# Mutating a nanobody against SUMO, round by round

The starting design is a nanobody (VHH) that lays its CDR3 along a strand of small ubiquitin-related modifier (SUMO), next to a helix. Structures and effects on binding all come from computation, with nothing measured at the bench.

Target sequence: MSESKDETEYIKLKVVGQDSNEIHFRVKMSTQMGKLKKSYSERVGVPLSSLRFLFDGRRINDDETPKALEMEQDDVIEVYQEQSGGNEDSSSSPLPLEAIRRWDL

Starting nanobody: QVQLQESGGGLVQAGGSLRLSCAVSGSNVSIYDADWYRQAPGKQRELVASLNPGGSTNYADSVKGRFTITRDNAKNTVYLQMNSLKPEDTAVYYCHAIIPYGDDEDVFGLYWGQGTQVTVSS

Here is the predicted structure of the unmutated complex.
């Protein structure tokens, strides 16, 4: 059982809300995505139950990992408000647009 | 709730000095890595200085011997001491920090400050 840095990689993921605001996280490839979802919810101040997270158009389940989802560096996760019915999402965080977060390395 | 605020920029004559500060607000925040970047108009952003968790530092060749990155853990503040400033140091300087969520190293938030202008006149 080894958790060495040489065998466990981190990737940067870009979590994008409907207002085009990006929040960047560095996440272990083995981390359950539920942890990322919680971190995002806390950072934007929106209840986790009101959000859904999509990768490649598919809902991300809490028990999935970036490794299992075959995520790569700088992959994008889209965040929408949980809504009944339709596939439309109109919720947005009041986070500032054009923040320097667009300045990732 | 975590926010980075740069200060200490301004107009300075060539050969002068400035100290930039990056205050990290938030209760019980622990900075894992901290960096300073800069971007001049029409140029790509560049890494200027970095401070690793173990306390080791790295600098861009263009600033070695003139700039020093430090931090004060009690104040949750990162500094960039800039000496012997040159007109080519003119840029917006950005603080960047990596801060863990929770007690493990599974998820880190990446945080940028809004930037502070440094202008070095000849």
């Amino acid at each position: 059982m080894s958790e060495s840095k040489d065998e466990t990689e981190y990737i940067k993921l870009k979590v994008v809300g409907q207002d085009s605001n990006e929040i960047h996280f560095r996440v272990k490839m083995s981390t359950q995505m539920g942890k990322l979802k919680k971190s995002y919810s806390e950072r934007v101040g929106v209840p986790l139950s009101s959000l859904r997270f999509l990768f490649d158009g598919r809902r991300i389940n809490d028990d999935e990992t970036p490794k299992a989802l075959e995520m790569e560096q700088d992959d994008v996760i889209e965040v929408y408000q949980e809504q009944s019915g339709g596939n439309e999402d109109s919720s947005s965080s009041p986070l500032p647009l054009e923040a320097i977060r667009r300045w990732d390395l | 709730q975590v926010q980075l605020q740069e200060s200490g920029g301004g107009l300075v004559q060539a050969g002068g000095s400035l100290r930039l500060s990056c205050a990290v607000s938030g209760s019980n925040v622990s900075i894992y890595d901290a960096d300073w970047y800069r971007q001049a108009p029409g140029k790509q952003r560049e890494l200027v200085a970095s401070l690793n968790p173990g306390g080791s530092t790295n600098y861009a060749d263009s600033v070695k011997g003139r700039f020093t990155i430090t931090r004060d853990n009690a104040k949750n503040t990162v500094y960039l001491q800039m000496n012997s400033l040159k007109p080519e140091d003119t840029a917006v300087y950005y603080c960047h920090a990596i801060i863990p969520y929770g007690d493990d190293e599974d998820v880190f938030g990446l945080y940028w400050g809004q930037g502070t202008q440094v202008t070095v006149s000849s």

Numbering runs sequentially along each chain, not by an antibody scheme. Nanobody Asp106, Phe108 and Leu110 pair their backbones with target Lys28, Arg26 and His24, while nanobody Tyr101 and Val107 reach the helix. Framework residues Arg45 and Trp112 rest on target Trp103. Mutations are always in the nanobody, and each round is compared with the baseline, the best design so far.

## Round 1: I98D + I99V

Ile98 only grazes target Arg26, and Ile99 has no steady contact. The pair is favored by the calculation and becomes the baseline. Asp98 forms a salt bridge with that arginine, while Val99 stays out of contact. The new charge pair is the likely reason, though it is not tested alone.

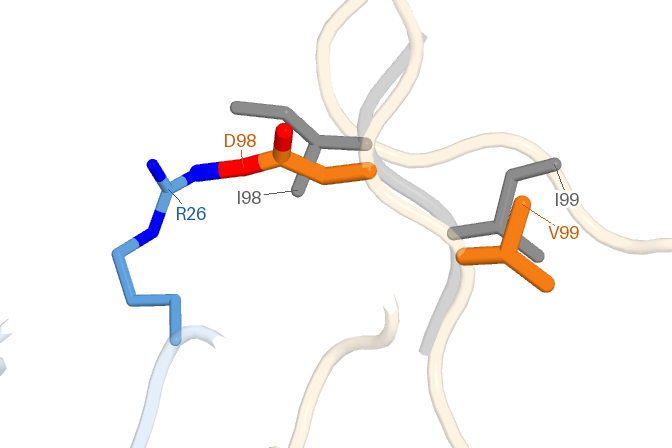
I98D + I99V beside target Arg26, with old side chains gray, new ones orange and target residues blue. Dashes in these pictures mark polar contacts in a single prediction; the text follows the consensus of the predictions, so the two can differ.

## Round 2: D106H + L110V + Y111W

Asp106 forms salt bridges with target Lys28 and Lys35, Leu110 packs on target Lys12 and His24 through Arg26, and Tyr111 leans on target Arg43. The result is a large predicted loss. No reliable pose emerges, perhaps because charge pairing and packing are disturbed together.

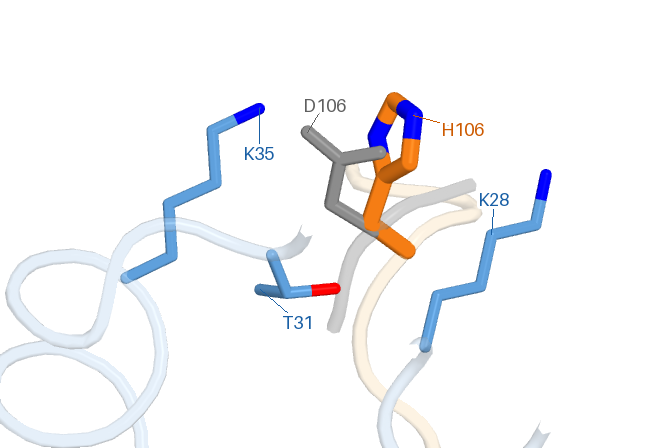
D106H with target Lys28, Thr31 and Lys35.

## Round 3: N28T + D106S + L110I

Nanobody Asn28, in CDR1, has no steady contact; Asp106 pairs with the target lysines, and Leu110 covers the strand. By the model, this variant is less likely to bind. Ile110 keeps leucine's contacts and Thr28 makes none. Ser106 hydrogen-bonds to target Lys35 but gives up both salt bridges, the probable cost.

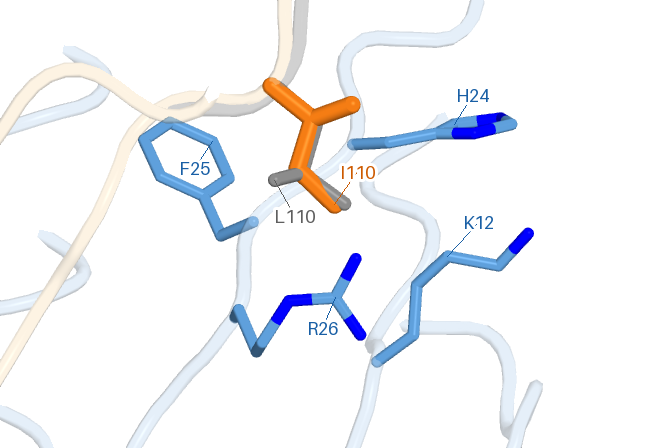
L110I with target Lys12, His24, Phe25 and Arg26.

## Round 4: Y101T + D106R + Y111R

Tyr101 packs on target Phe25, Ser39 and Arg43, Tyr111 shares that arginine, and Asp106 sits by the lysines. The calculation strongly disfavors the set. It cannot place the nanobody with confidence, plausibly because two new positive charges face an already positive surface.

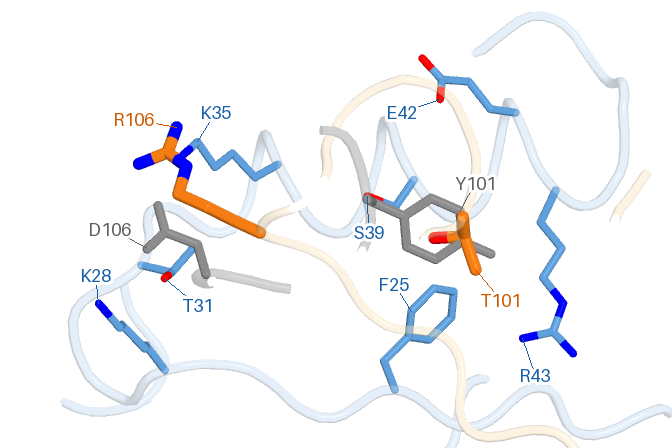
D106R and Y101T, laid onto the earlier pose, with target Phe25, Lys28, Lys35 and Arg43.

## Round 5: D104W + D106N

Both nanobody aspartates pair with target Lys35, and Asp106 also with target Lys28. Replacing them brings a large predicted loss. Trp104 finds no steady partner, and Asn106 keeps the backbone pairing and bonds to target Thr31 without any salt bridge. Neutral hydrogen bonds seem a poor substitute for charge here.

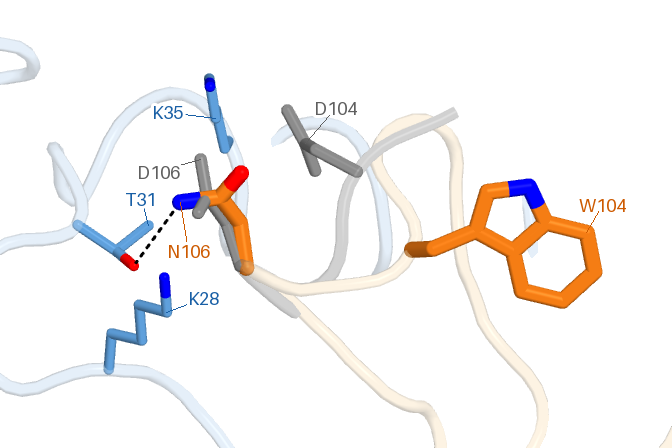
D106N and D104W with target Lys28, Thr31 and Lys35.

## Round 6: D98A + E105W + L110H

Asp98 pairs with target Arg26, Glu105 has a backbone hydrogen bond to target Tyr10, and Leu110 lies on the strand. This combination is disfavored by the calculation. Trp105 and His110 keep the old contacts, but Ala98 hardly reaches the arginine, which points to the missing salt bridge.

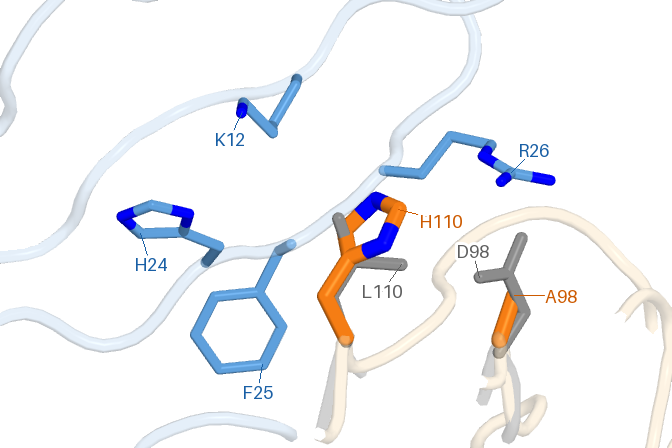
L110H and D98A with target Lys12, His24, Phe25 and Arg26.

## Round 7: D106E + V107T + Y111Q

Val107 nestles against target Val27, Lys35 and Leu36, while Asp106 holds the lysines and Tyr111 meets target Arg43. The model finds this variant far less likely to bind. Its pose is unresolved; a longer acid may fit badly, and threonine puts a hydroxyl in a greasy spot.

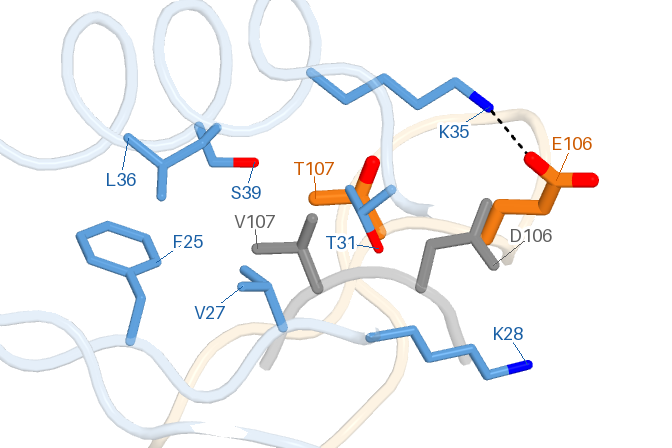
D106E and V107T with target Val27, Lys28, Lys35 and Leu36.

## Round 8: F108E + G109W

Phe108 packs on target Tyr10 and Arg26, and Gly109 brushes target His24, Phe25 and Arg43. A large predicted loss follows, with no dependable pose. Glutamate removes a hydrophobic surface, and tryptophan may not fit where glycine lies.

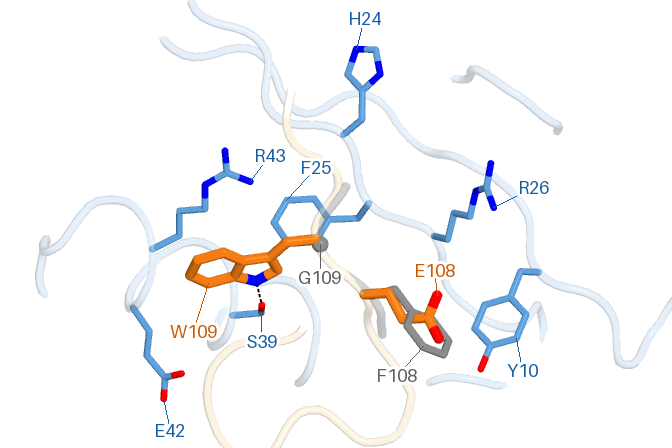
F108E and G109W with target Tyr10, Phe25, Arg26 and Arg43.

## Round 9: D104W + E105F + F108L

Nanobody Asp104 pairs with target Lys35, and Glu105 and Phe108 both meet target Tyr10. The calculation disfavors the trio. Phe105 and Leu108 preserve the old contacts, whereas Trp104 merely skims target Lys28, so the lost salt bridge is the leading suspect.

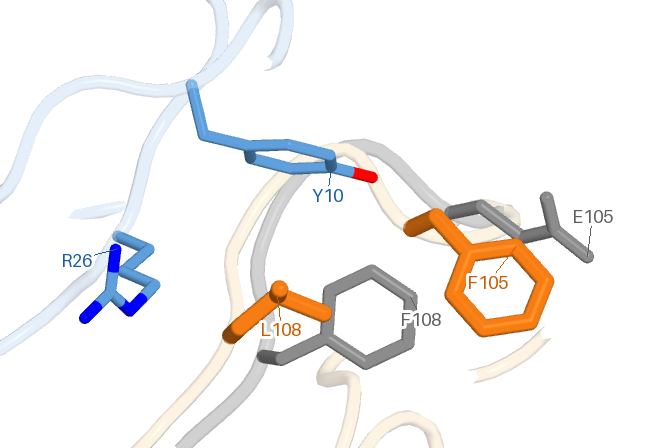
F108L and E105F with target Tyr10 and Arg26.

## Round 10: Y101I + G109S

Tyr101 rests on target Phe25, Ser39 and Arg43, and Gly109 makes only glancing contact. Predicted binding is essentially unchanged, and the baseline stays. In a shifted pose, Ile101 keeps only target Ser39, while Ser109 packs on target Phe25 and hydrogen-bonds to target Arg43. One change may offset the other.

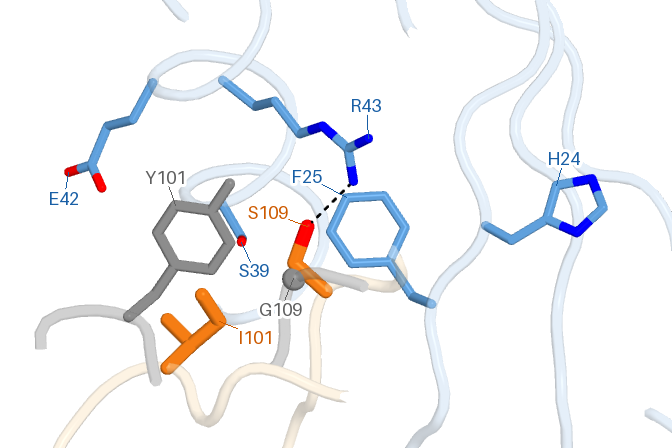
Y101I and G109S with target Phe25, Ser39 and Arg43.

## Round 11: D98W + Y101K + E105W

Asp98 holds target Arg26, Tyr101 lies on the helix, and Glu105 bonds to target Tyr10. Together the mutations give a large predicted loss. The pose moves, and Lys101 gains a salt bridge to target Glu42. Trp98 gives up the arginine charge pair and spreads over the strand, apparently displacing Leu110 from most of its packing.

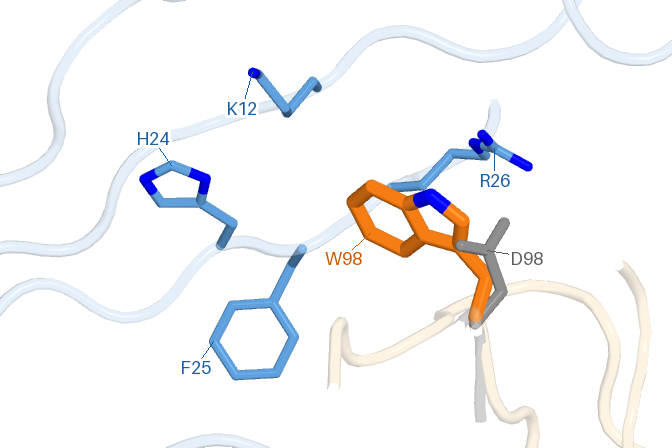
D98W with target Lys12, His24, Phe25 and Arg26.

## Round 12: D98N + V107S

Asp98 pairs with target Arg26, and Val107 sits between the target's strand and helix. The variant is much less likely to bind, by the model. No trustworthy pose is found; losing a charge and a hydrophobic anchor at once could explain that.

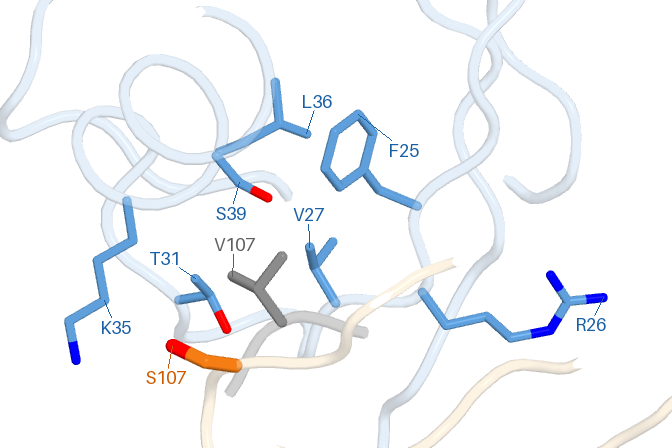
V107S with target Val27, Lys35 and Leu36.

## Round 13: D98K + F108W + L110I

Asp98, Phe108 and Leu110 all touch target Arg26. The set is heavily disfavored by the calculation, and its placement is uncertain. Lysine probably repels the arginine, and tryptophan may crowd it.

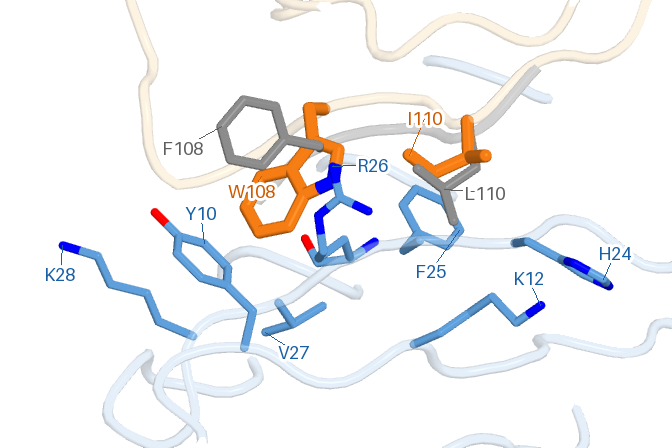
L110I and F108W, laid onto the earlier pose, with target Tyr10, His24 and Arg26.

## Round 14: D104Y + F108Y

Nanobody Asp104 pairs with target Lys35, and Phe108 covers target Tyr10 and Arg26. The predicted loss is large. Tyr108 keeps its contacts, but Tyr104 only packs on the lysine, and Asp106 loses its backbone pairing and salt bridge with target Lys28. The damage seems to spread along the loop.

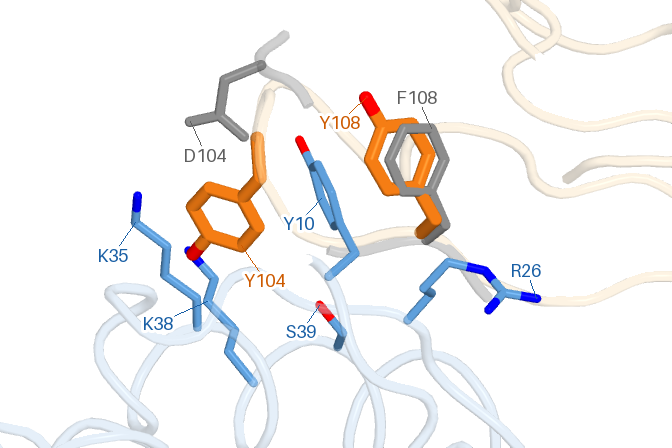
F108Y and D104Y with target Tyr10, Arg26 and Lys35.

## Round 15: D33N + S56T + F108L

Nanobody Asp33 (CDR1) and Ser56 (CDR2) have no steady contacts, and Phe108 packs on target Tyr10 and Arg26. This brings a large predicted gain and becomes the baseline. Leu108 keeps the same partners, and Asn33 and Thr56 make no steady contact.

Elsewhere, nanobody Tyr32 now packs on target Tyr10, and Trp112 on target Asp104. Tyr101 settles along target Lys35, Lys38, Ser39 and Glu42, while Asp106 bonds to target Thr31 but no longer pairs with Lys35. The loops may simply seat better, but F108L was also in the disfavored round 9, and no single mutation can take the credit.

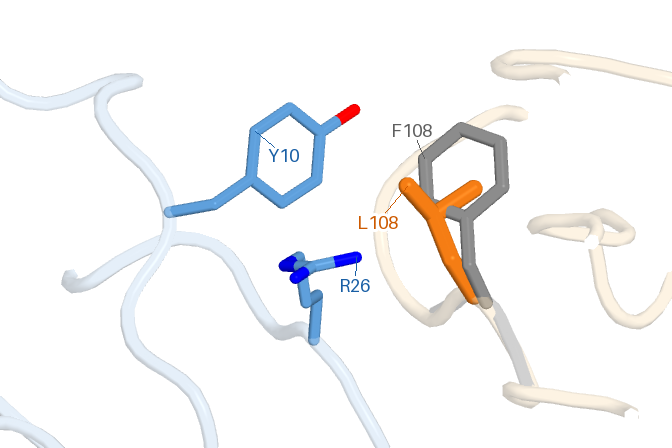
F108L with target Tyr10 and Arg26.

## Round 16: G109T + L110V

Gly109 lightly touches the target beside Leu110, which spans the strand and bonds to target Arg43. The calculation comes out strongly against this pair. Thr109 packs on target Phe25, but Val110 loses target Lys12 and the Arg43 bond. Valine may be too short, or adjacent β-branched residues may strain the loop.

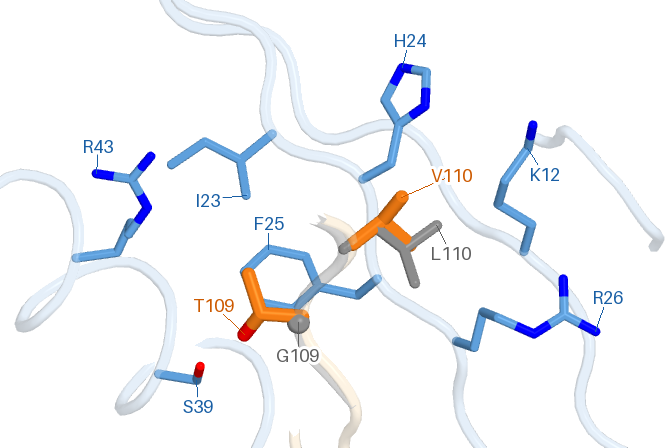
L110V and G109T with target Lys12, His24, Phe25 and Arg43.

## Round 17: P53S + D106E + L110I

Nanobody Pro53 has no steady contact, Asp106 holds target Lys28 and Thr31, and Leu110 covers the strand. The outcome is a predicted loss. Ser53 makes no steady contact and Ile110 matches leucine, but Glu106 loses both links to target Lys28. Side-chain length appears to matter as well as charge.

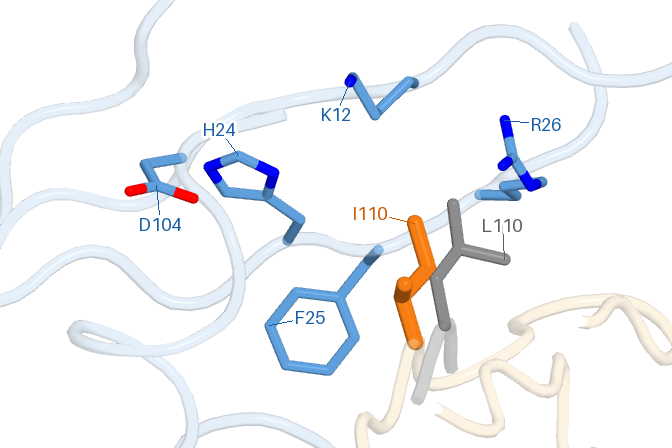
L110I with target Lys12, His24, Phe25 and Arg26.

## Round 18: Y101E + Y111N

Tyr101 lies along the helix, hydrogen-bonded to target Lys35 and Glu42, and Tyr111 packs on target Arg43. By the model, binding becomes far less likely. Glu101 forms a salt bridge with that arginine, but Asn111 hardly touches it, and the pose shifts. Asp106 loses its backbone pairing and Val107 leaves target Leu36, which probably outweighs the new bridge.

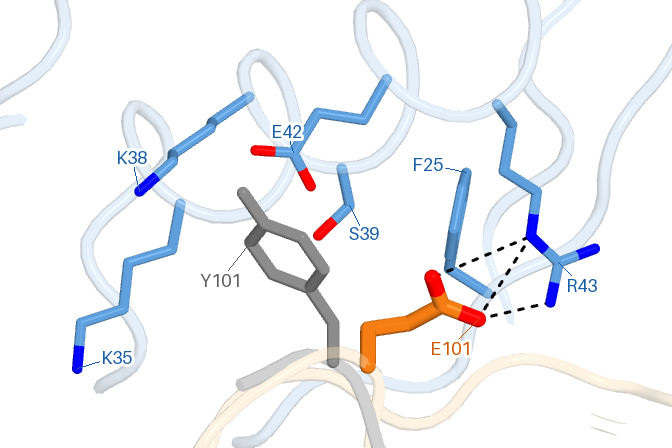
Y101E with target Lys35, Ser39, Glu42 and Arg43.

## Round 19: V107E + Y111T

Val107 packs on target Phe25, Val27, Lys35 and Leu36, and Tyr111 on target Arg43. This is a large predicted loss, with no convincing pose. Pushing a carboxylate into a hydrophobic groove is a likely cause.

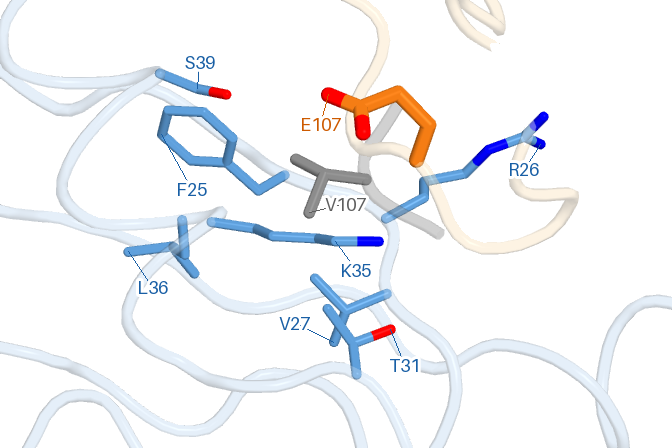
V107E with target Phe25, Val27, Lys35 and Leu36.

## What this target wants

The best design is the round 15 baseline, carrying D33N + S56T + I98D + I99V + F108L. It is strongly favored over the start, and its predicted interface is confident.

Final nanobody: QVQLQESGGGLVQAGGSLRLSCAVSGSNVSIYNADWYRQAPGKQRELVASLNPGGTTNYADSVKGRFTITRDNAKNTVYLQMNSLKPEDTAVYYCHADVPYGDDEDVLGLYWGQGTQVTVSS

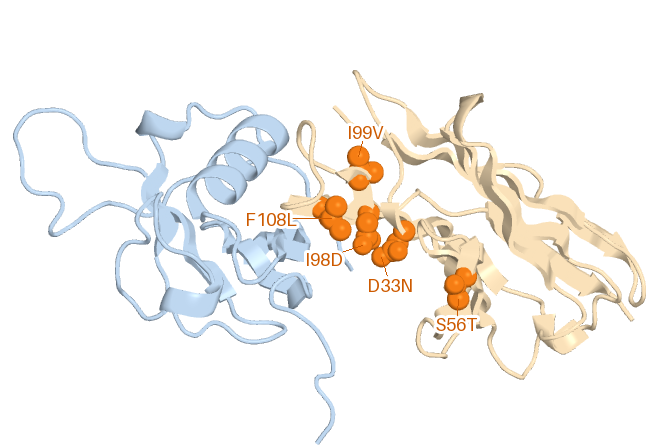
The final complex, with the target pale blue, the nanobody pale orange and side chains that differ from the start as orange spheres.

Since mutations always came in groups, preferences at single positions are inferences. The predictions favor a CDR3 that pairs its backbone with the target strand through positions 106, 108 and 110. They favor aspartates at nanobody positions 98, 104 and 106, facing target Arg26, Lys35 and Lys28. Every variant that replaces one of them fares worse, even with glutamate at 106.

The predicted hydrophobic core is Val107 in the groove between strand and helix, Leu108 on target Tyr10 and Arg26, and Leu110 across the strand. Tyr111 suits target Arg43, and Tyr101 suits the helix, though isoleucine there is tolerated alongside Ser109. The calculations argue against positive charges facing the basic patch, polar residues at 107, bulk at 98 or 109, and any new contact that costs the strand pairing.